Fitting a minibinder to the acidic sheet of a PepSY-like protein

How does a small helical protein grip a surface covered in negative charge? Glutamates are well solvated, so a binder must repay the cost of stripping away their water, while also reaching the nonpolar side chains among them. That is the problem posed by the beta strands of our target, a putative beta-lactamase-inhibitor-like, PepSY-like domain-containing protein from Christiangramia. Every structure and binding outcome here comes from computation, with nothing measured.

The target sequence is: MKKWTQAGVFFLMFLLIACGKNSEVDSQVQEAFSKRFPDAQKVTWGKENSEEWEAEFEQNQQEFSANFNTDGKWLETEAAIPMEQLPQKISEAVKSDFSEAQIHKTFKIEQPNEFFYELELQQDNREIEVLYKESGELLEQKIVQQIEEYHQEGDD

The starting binder, 76 residues long, is: DDIDEEIEELFRELKRFAREEKSGKKSRRMMRKILQLESAYRSGDREEFRRILRFLAEMVGDDRVEELKDRILRRL

This is the structural model for those sequences.
Amino acid sequence: MKKWTQAGVFFLMFLLIACGKNSEVDSQVQEAFSKRFPDAQKVTWGKENSEEWEAEFEQNQQEFSANFNTDGKWLETEAAIPMEQLPQKISEAVKSDFSEAQIHKTFKIEQPNEFFYELELQQDNREIEVLYKESGELLEQKIVQQIEEYHQEGDD
Amino acid sequence: DDIDEEIEELFRELKRFAREEKSGKKSRRMMRKILQLESAYRSGDREEFRRILRFLAEMVGDDRVEELKDRILRRL
């Protein structure tokens, strides 16, 4: 099955909430953003819910998103990184945990006190999303799609 | 002490919802938020814990999670 329907594509995109009005990002959020990311370009904002803002932006040809609460506290930054920038511990962990998997996408996640790495892997005919601590500990994995399965499987 | 057991149950329930989420992007954000929630709990940052828990409960939209959230937030 290779129905990658709409998918896959773009729920890295945030919801844009400013329809019908100018976007109104809280001023302390804008201030915190500018201080933390002074070189950001192509900034677009979306509101994740009533309590969080997300900026999508570029720095040095890299794509980023960053989340802030409405008081301007920075919560998280996600950066798309090339596979070659994975720490050796992570690339070794992938080889050990997912024999012969191919890495398709790699993200570095920064939170106030911790880093994580998210990867999209292909192993055999399955796409797998994995989350690693900086230490190389695998925290979560999820099979996202089976590439060659034709049949409509049940929902179980 | 029994509050801590309820909080650990909350973490397990939230992670189950994240793993079962069919949208890959939503699943990843849920998991990262859950890790932020755990970090806020371990560091004693009550304000941050409440904010993230409300975010996750809204995202999940499940009655059990709402009940756990309400009980936990009344005691914190």
């Amino acid at each position: 099955m290779k129905k990658w329907t709409q998918a896959g594509v773009f729920f890295l995109m945030f919801l844009l909430i400013a329809c019908g009005k100018n976007s109104e990002v809280d001023s302390q959020v804008q201030e915190a953003f500018s201080k933390r990311f002074p070189d950001a370009q192509k900034v677009t904002w979306g509101k994740e819910n009533s309590e969080e803002w997300e900026a999508e932006f570029e720095q040095n040809q890299q794509e980023f998103s960053a989340n802030f609460n409405t008081d301007g506290k920075w919560l998280e930054t996600e950066a798309a990184i090339p596979m070659e920038q994975l720490p050796q511990k992570i690339s070794e962990a992938v080889k050990s945990d997912f024999s012969e998997a191919q890495i398709h996408k790699t993200f570095k996640i920064e939170q106030p006190n911790e880093f994580f790495y998210e990867l999209e892997l292909q192993q055999d005919n399955r796409e797998i999303e994995v989350l690693y601590k900086e230490s190389g500990e695998l925290l979560e994995q999820k099979i996202v799609q089976q590439i060659e399965e034709y049949h409509q499987e049940g929902d179980d | 002490d029994d509050i801590d057991e309820e909080i650990e149950e909350l973490f397990r329930e939230l992670k189950r919802f994240a793993r079962e989420e069919k949208s890959g992007k939503k699943s990843r954000r849920m998991m990262r938020k859950i890790l932020q929630l755990e970090s806020a709990y371990r560091s004693g940052d009550r304000e941050e814990f409440r904010r993230i828990l409300r975010f996750l409960a809204e995202m999940v939209g499940d009655d059990r999670v709402e009940e756990l959230k309400d009980r936990i937030l009344r005691r914190l």

This is our initial working design, and each mutant is built on the working design of the moment and compared with it.

We begin with Leu35Val, in the binder's second helix, and predicted affinity is lower. Leucine rests against the target's Phe116, whereas the valine mutant cannot be placed on the target with confidence. The shorter side chain may lack the reach in this arrangement.

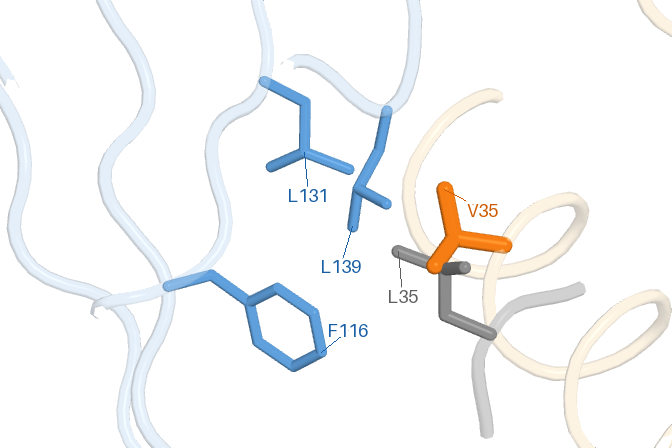
Leu35Val near the target's Phe116, Leu131 and Leu139, with the old side chain gray, the new one orange and target residues blue. The close-ups each come from a single predicted structure, whose polar contacts are dashed; the text follows the consensus of the predictions, so the two can differ.

Glu48Asp and Glu58Ile, both in the third helix, leave the ranking about the same. Aspartate gives up a salt bridge to the target's Lys73, and isoleucine lies against the target's Asn49 as glutamate did. The bridge appears dispensable, and we keep the starting design.

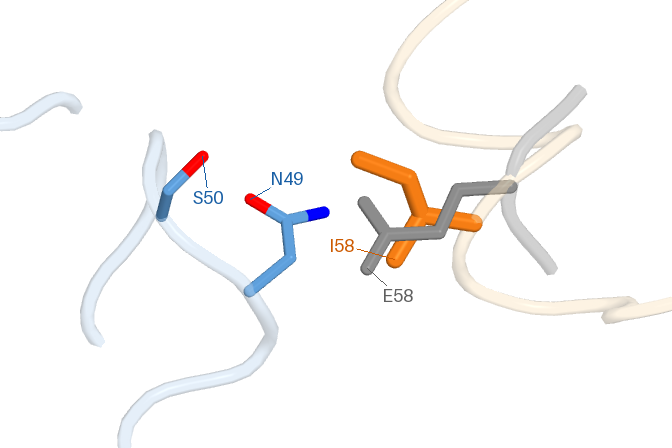
Glu58Ile beside the target's Asn49 and Ser50.

Lys25Arg with Phe55Tyr makes little difference to predicted affinity. In the second helix, position 25 trades a hydrogen bond to the target's Phe11 backbone for a salt bridge to its Glu56. In the third, tyrosine retains the packing on the target's Asn49 and Glu52 and adds hydrogen bonds to its Glu48 and Asn49. New polar contacts may merely replace bonds to water, and neither edit is kept.

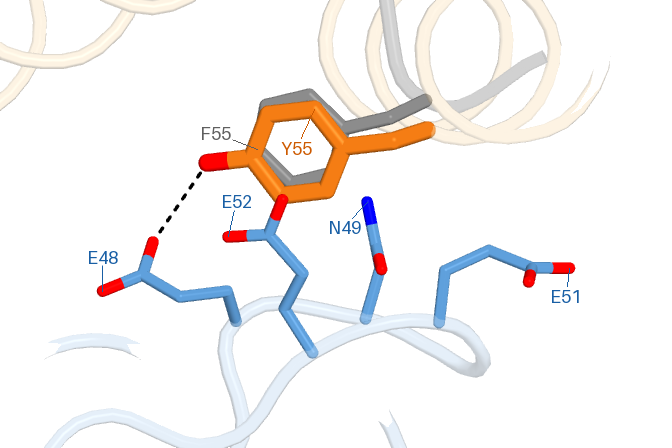
Phe55Tyr with the target's Glu48, Asn49, Glu51 and Glu52.

The pair Lys25Ile and Met31Leu ranks worse. Originally, the lysine bonds to the target's Phe11 backbone and the methionine, also in the second helix, lies on its Glu140. With branched side chains in place of these flexible ones, no reliable pose emerges, and we cannot say which edit is responsible.

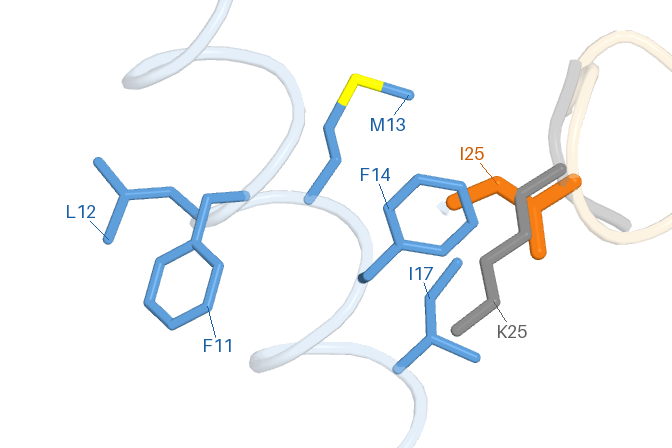
Lys25Ile near the target's Phe11, Leu12, Met13, Phe14 and Ile17.

With Arg51Ser, in the third helix, predicted affinity is essentially unchanged. Arginine only grazes the target's Glu51 and Asn69, and serine has no lasting partner. A positive charge this loosely engaged seems to contribute little, and the working design stands.

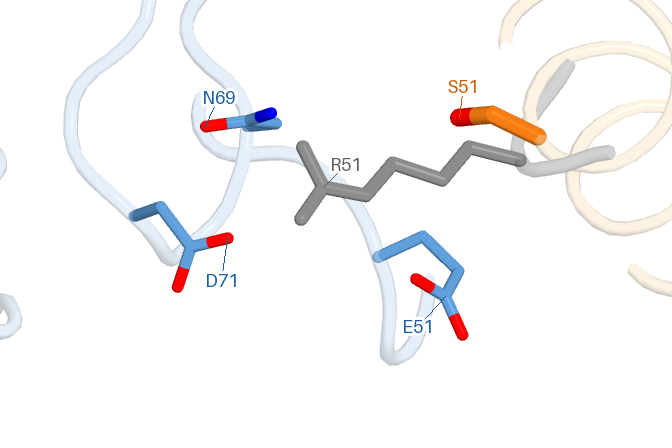
Arg51Ser near the target's Glu51, Asn69 and Asp71.

Ala18Leu, in the first helix, is predicted to stabilize the complex greatly. Alanine hardly reaches the target's Lys142, but leucine packs against it and makes a backbone hydrogen bond to it. The long hydrocarbon stem of a lysine is a reasonable partner for a nonpolar side chain.

The whole binder also shifts. Its Ser23 now hydrogen-bonds to the target's Glu127, and its Ser27 and Met31 engage Glu129, while salt bridges from its Arg19 to Glu140 and its Arg28 to Glu118 disappear. The gain probably reflects this reseating as well as the leucine's own contacts. This mutant becomes the working design.

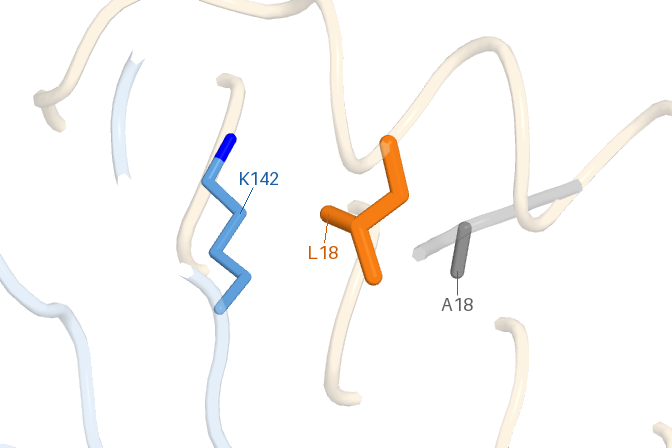
Ala18Leu beside the target's Lys142.

Next come Leu35Val and Ser39Arg, both in the second helix, and predicted affinity is higher. In the shifted pose, leucine only brushes the target's Leu131, Leu139 and Glu140, while valine packs against them. Arginine replaces an unpartnered serine and forms a salt bridge with the target's Glu114, although it comes close to the like charge of Lys133.

Recall that valine alone ranked worse in the starting design. Either the new pose suits it, or the arginine outweighs its cost. We carry both edits forward.

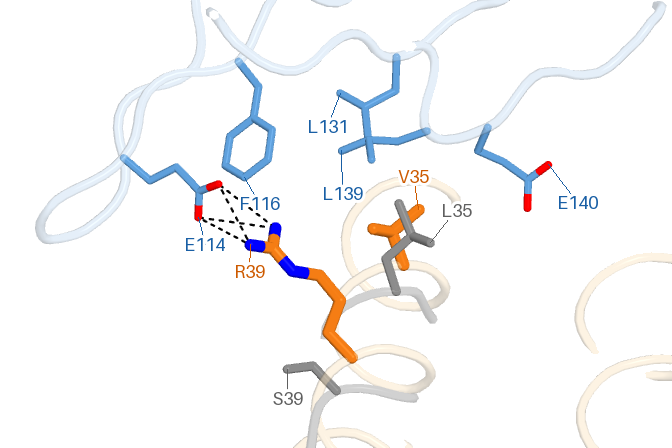
Leu35Val and Ser39Arg with the target's Glu114, Phe116, Leu131, Leu139 and Glu140.

Ser27Asp with Arg28Gln, neighbors in the second helix, ranks far worse. Serine hydrogen-bonds to the target's Glu129 and Lys142, whereas aspartate finds no stable contact. Arginine bridges to the target's Glu78 and Glu120 and lies across Phe107 and Glu118; glutamine manages a hydrogen bond to Glu120 and packing on Glu129. Adding a negative charge and removing a positive one plausibly both hurt among so many carboxylates.

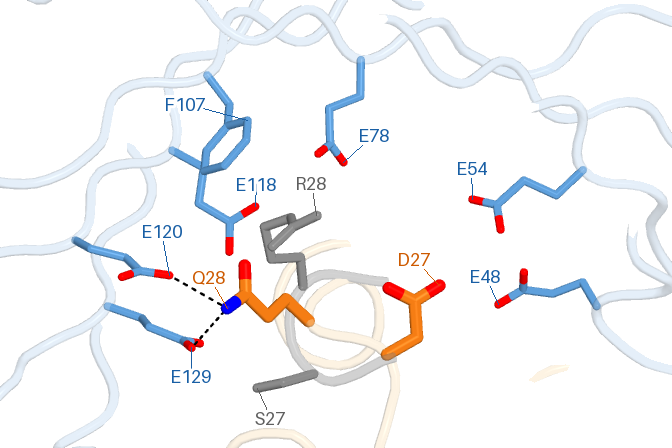
Arg28Gln and Ser27Asp with target residues including Glu78, Phe107, Glu118, Glu120 and Glu129.

Arg32Tyr and Phe55Arg together are predicted to destabilize the complex. From the second helix, Arg32 forms salt bridges with the target's Glu76, Glu78 and Glu118. Tyrosine preserves its packing on Ile109 and Leu131, but offers just a hydrogen bond to Glu76 in place of the bridges. At position 55, arginine exchanges the ring's packing for a salt bridge to the target's Glu52. Leaving the acidic cluster without its cation is a likely cost, though the edits are not separated.

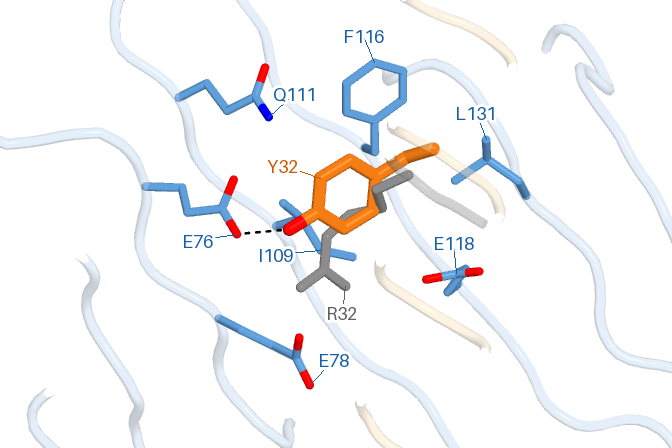
Arg32Tyr with target residues including Glu76, Glu78, Ile109, Glu118 and Leu131.

The mutant carrying Lys15Arg and Ser23Val ranks better. In the first helix, arginine keeps lysine's salt bridge to the target's Glu140 and also packs against that residue. In the loop that follows, valine abandons serine's hydrogen bonds to the target's Glu127 and Glu129 and nestles against Glu120, Glu127 and Val144. Even an acidic surface offers carbon to bury, which may explain the gain. Both edits join the working design.

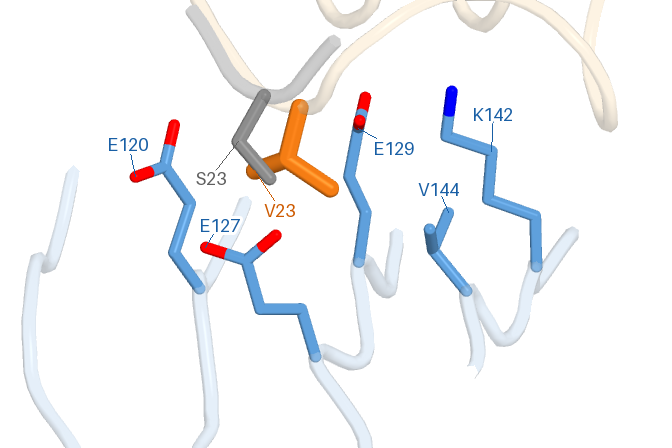
Ser23Val with the target's Glu120, Glu127, Glu129, Lys142 and Val144.

Lys25Met has no appreciable effect on predicted affinity. Lysine by now bridges to the target's Glu54 and Glu56, and methionine simply rests on Glu56. The binder's Arg29 switches from the target's Glu52 to Glu54, perhaps covering part of the loss. Lysine stays.

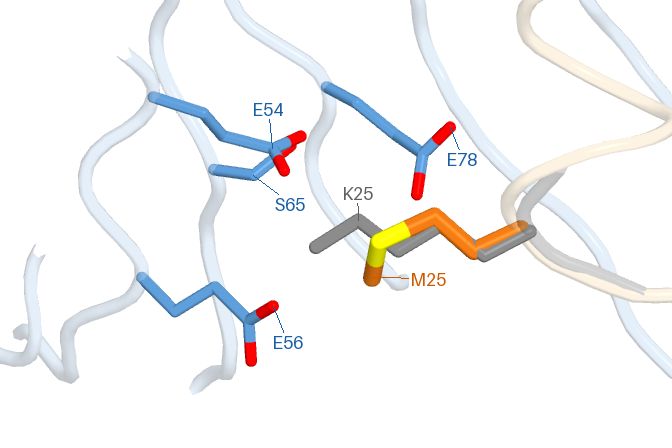
Lys25Met near the target's Glu54, Glu56, Ser65 and Glu78.

For Val23Trp with Met31Tyr, predicted affinity is far lower. Valine sits against the target's Glu120, Glu127 and Val144, and methionine fits along both its Glu129 to Leu131 and its Glu140 to Lys142. With the aromatic replacements, the binder has no dependable placement. Rigid rings may be too bulky at one or both positions.

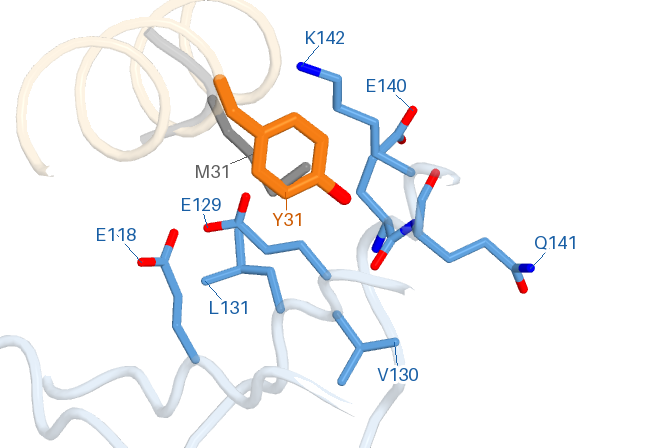
Met31Tyr with target residues including Glu129, Leu131, Glu140 and Lys142.

Glu58Gln ranks about level with the working design. Glutamine preserves the packing on the target's Asn49 and the hydrogen bonds to Ser50, and adds one to Glu51. Charge seems unimportant at this position, and the edit is not adopted.

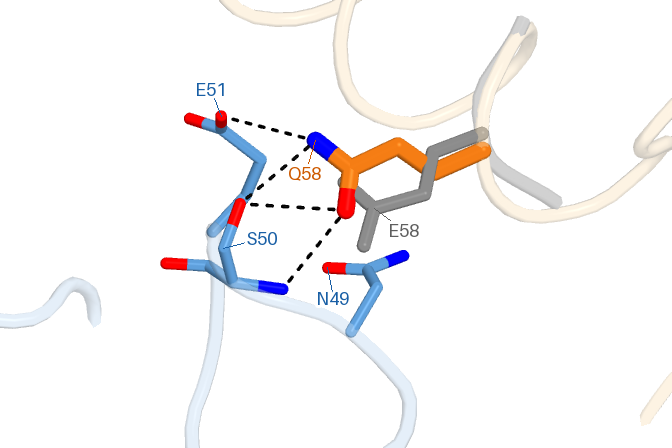
Glu58Gln with the target's Asn49, Ser50 and Glu51.

Combining Arg15Ile with Arg28Lys is predicted to destabilize the complex severely. Isoleucine loses arginine's hold on the target's Glu140. Lysine still bridges to the target's Glu78 and Glu120, but the backbone hydrogen bond to Glu129 goes. The binder's Arg29 also loses its bridges to Glu52 and Glu76, so the disturbance appears to spread beyond the edited positions.

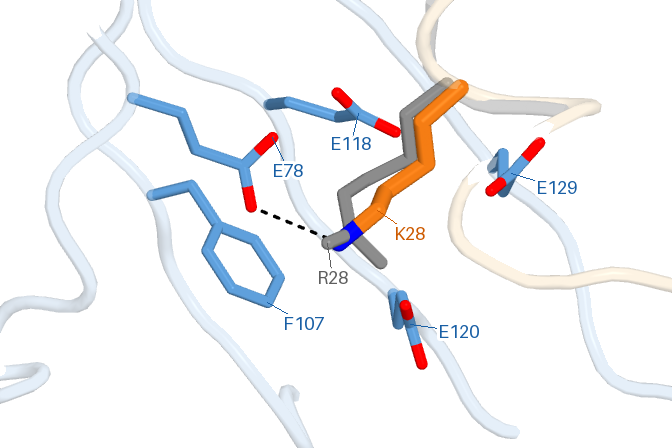
Arg28Lys with the target's Glu78, Phe107, Glu118, Glu120 and Glu129, the old binder laid onto the new pose.

Glu21Leu with Arg32Ala ranks much worse. In the binder's loop, position 21 keeps its hydrogen bond to the target's Lys142, since that bond uses the backbone. Alanine at 32, however, forfeits the salt bridges to the target's Glu76, Glu78 and Glu118 and scarcely reaches Leu131. That makes the missing arginine the likelier cause, consistent with the tyrosine mutant at this position.

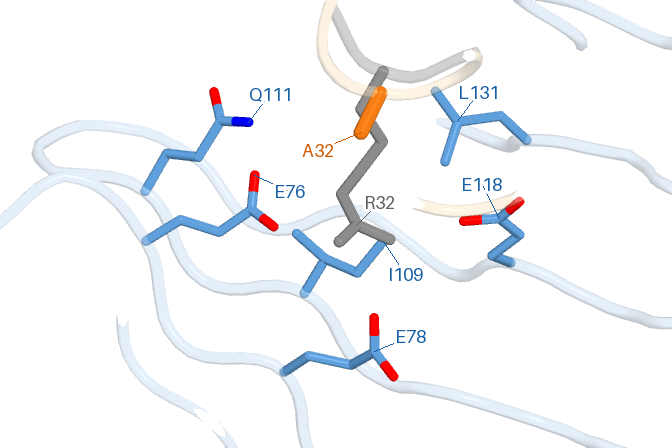
Arg32Ala with target residues including Glu76, Glu78, Ile109, Glu118 and Leu131.

Predicted affinity holds about steady with Val23Ile and Phe55Val. Isoleucine extends valine's packing to the target's Ile128, Glu129 and Lys142. At position 55, valine stays on the target's Asn49 and picks up Glu51, but leaves Glu48 and Glu52. The changes may offset each other or both be minor, and neither is retained.

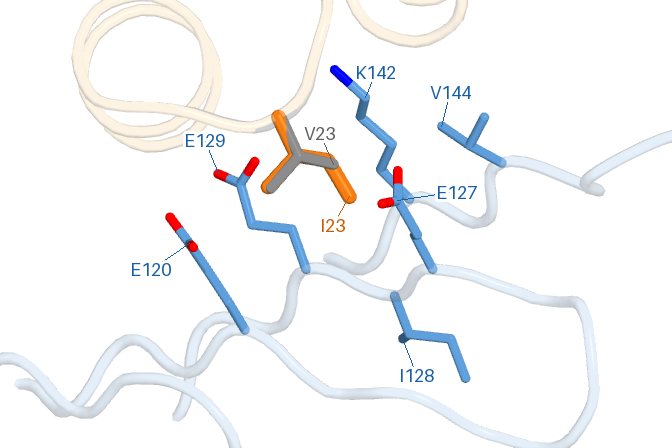
Val23Ile with the target's Glu120, Glu127, Ile128, Glu129, Lys142 and Val144.

Phe55Leu on its own also ranks about the same. Like valine, leucine touches the target's Asn49 and Glu51 and lets go of its Glu48 and Glu52. An aromatic ring is apparently optional here, though the working design keeps it.

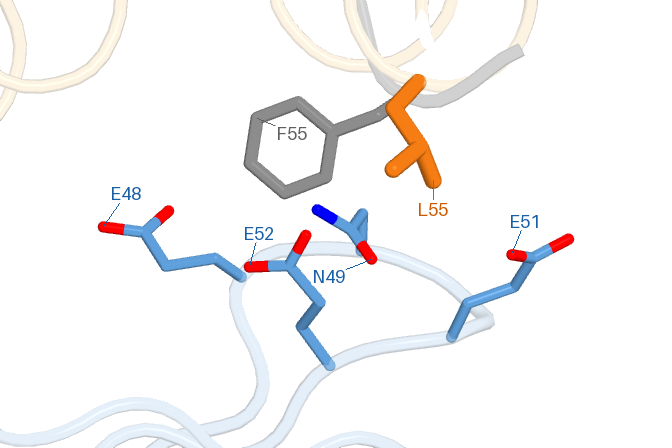
Phe55Leu with the target's Glu48, Asn49, Glu51 and Glu52.

Arg28Lys alone lowers predicted affinity. Lysine retains the salt bridge to the target's Glu78 and the packing on Phe107 and Glu118, but loses the bridge to Glu120 and the backbone bond to Glu129. Arginine's broad guanidinium group probably serves this site better than a compact amine does. The penalty is smaller than when Arg15Ile accompanies it, suggesting that the binder's Arg15 matters too.

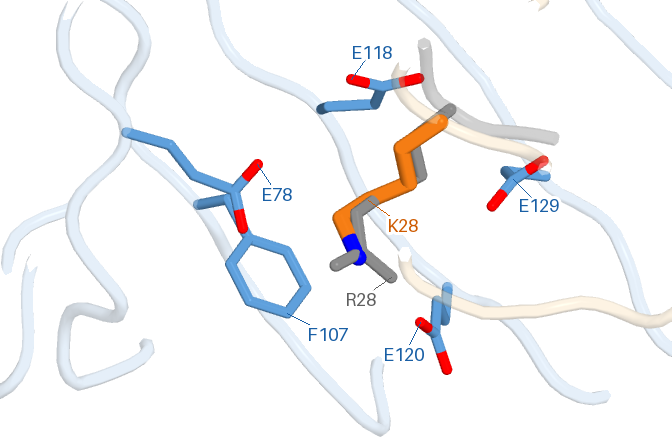
Arg28Lys with the target's Glu78, Phe107, Glu118, Glu120 and Glu129.

The best design overall therefore carries Lys15Arg, Ala18Leu, Ser23Val, Leu35Val and Ser39Arg. It ranks far better than the start, and its interface is predicted with confidence.

Its sequence is: DDIDEEIEELFRELRRFLREEKVGKKSRRMMRKIVQLERAYRSGDREEFRRILRFLAEMVGDDRVEELKDRILRRL

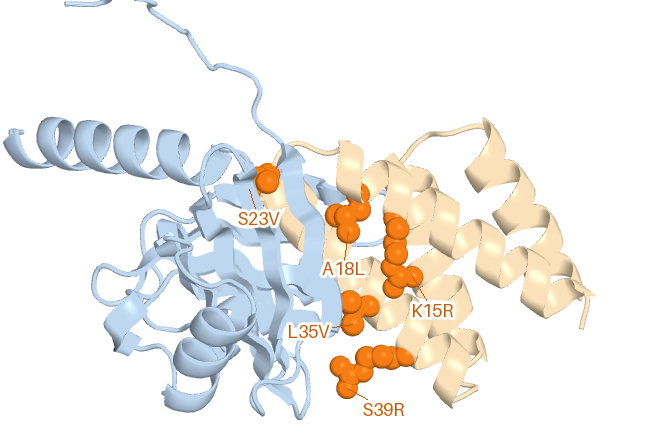
The final complex, with the target pale blue, the binder pale orange and the side chains that differ from the start as orange spheres.

So what does this target want? The predictions favor a binder whose second helix sets arginines into the glutamate clusters: Arg28 toward the target's Glu78 and Glu120, and Arg32 toward its Glu76, Glu78 and Glu118. Arginines at binder positions 15 and 39, reaching the target's Glu140 and Glu114, appear to support these, although each arrives alongside another edit.

Around those charges, the predictions favor nonpolar side chains of moderate size. Leucine at binder position 18, against the target's Lys142, has the clearest support. Valine or isoleucine fits at 23, flexible methionine at 31, and, in the shifted pose, valine at 35. Binder positions 51, 55 and 58 tolerate several replacements, as does 25 with arginine or methionine.

The predictions argue against replacing Arg28, even with lysine. With less certainty, because the edits are paired, they also discourage removing Arg15 or Arg32, putting an acid in place of Ser27, and crowding positions 23 and 31 with large aromatic rings.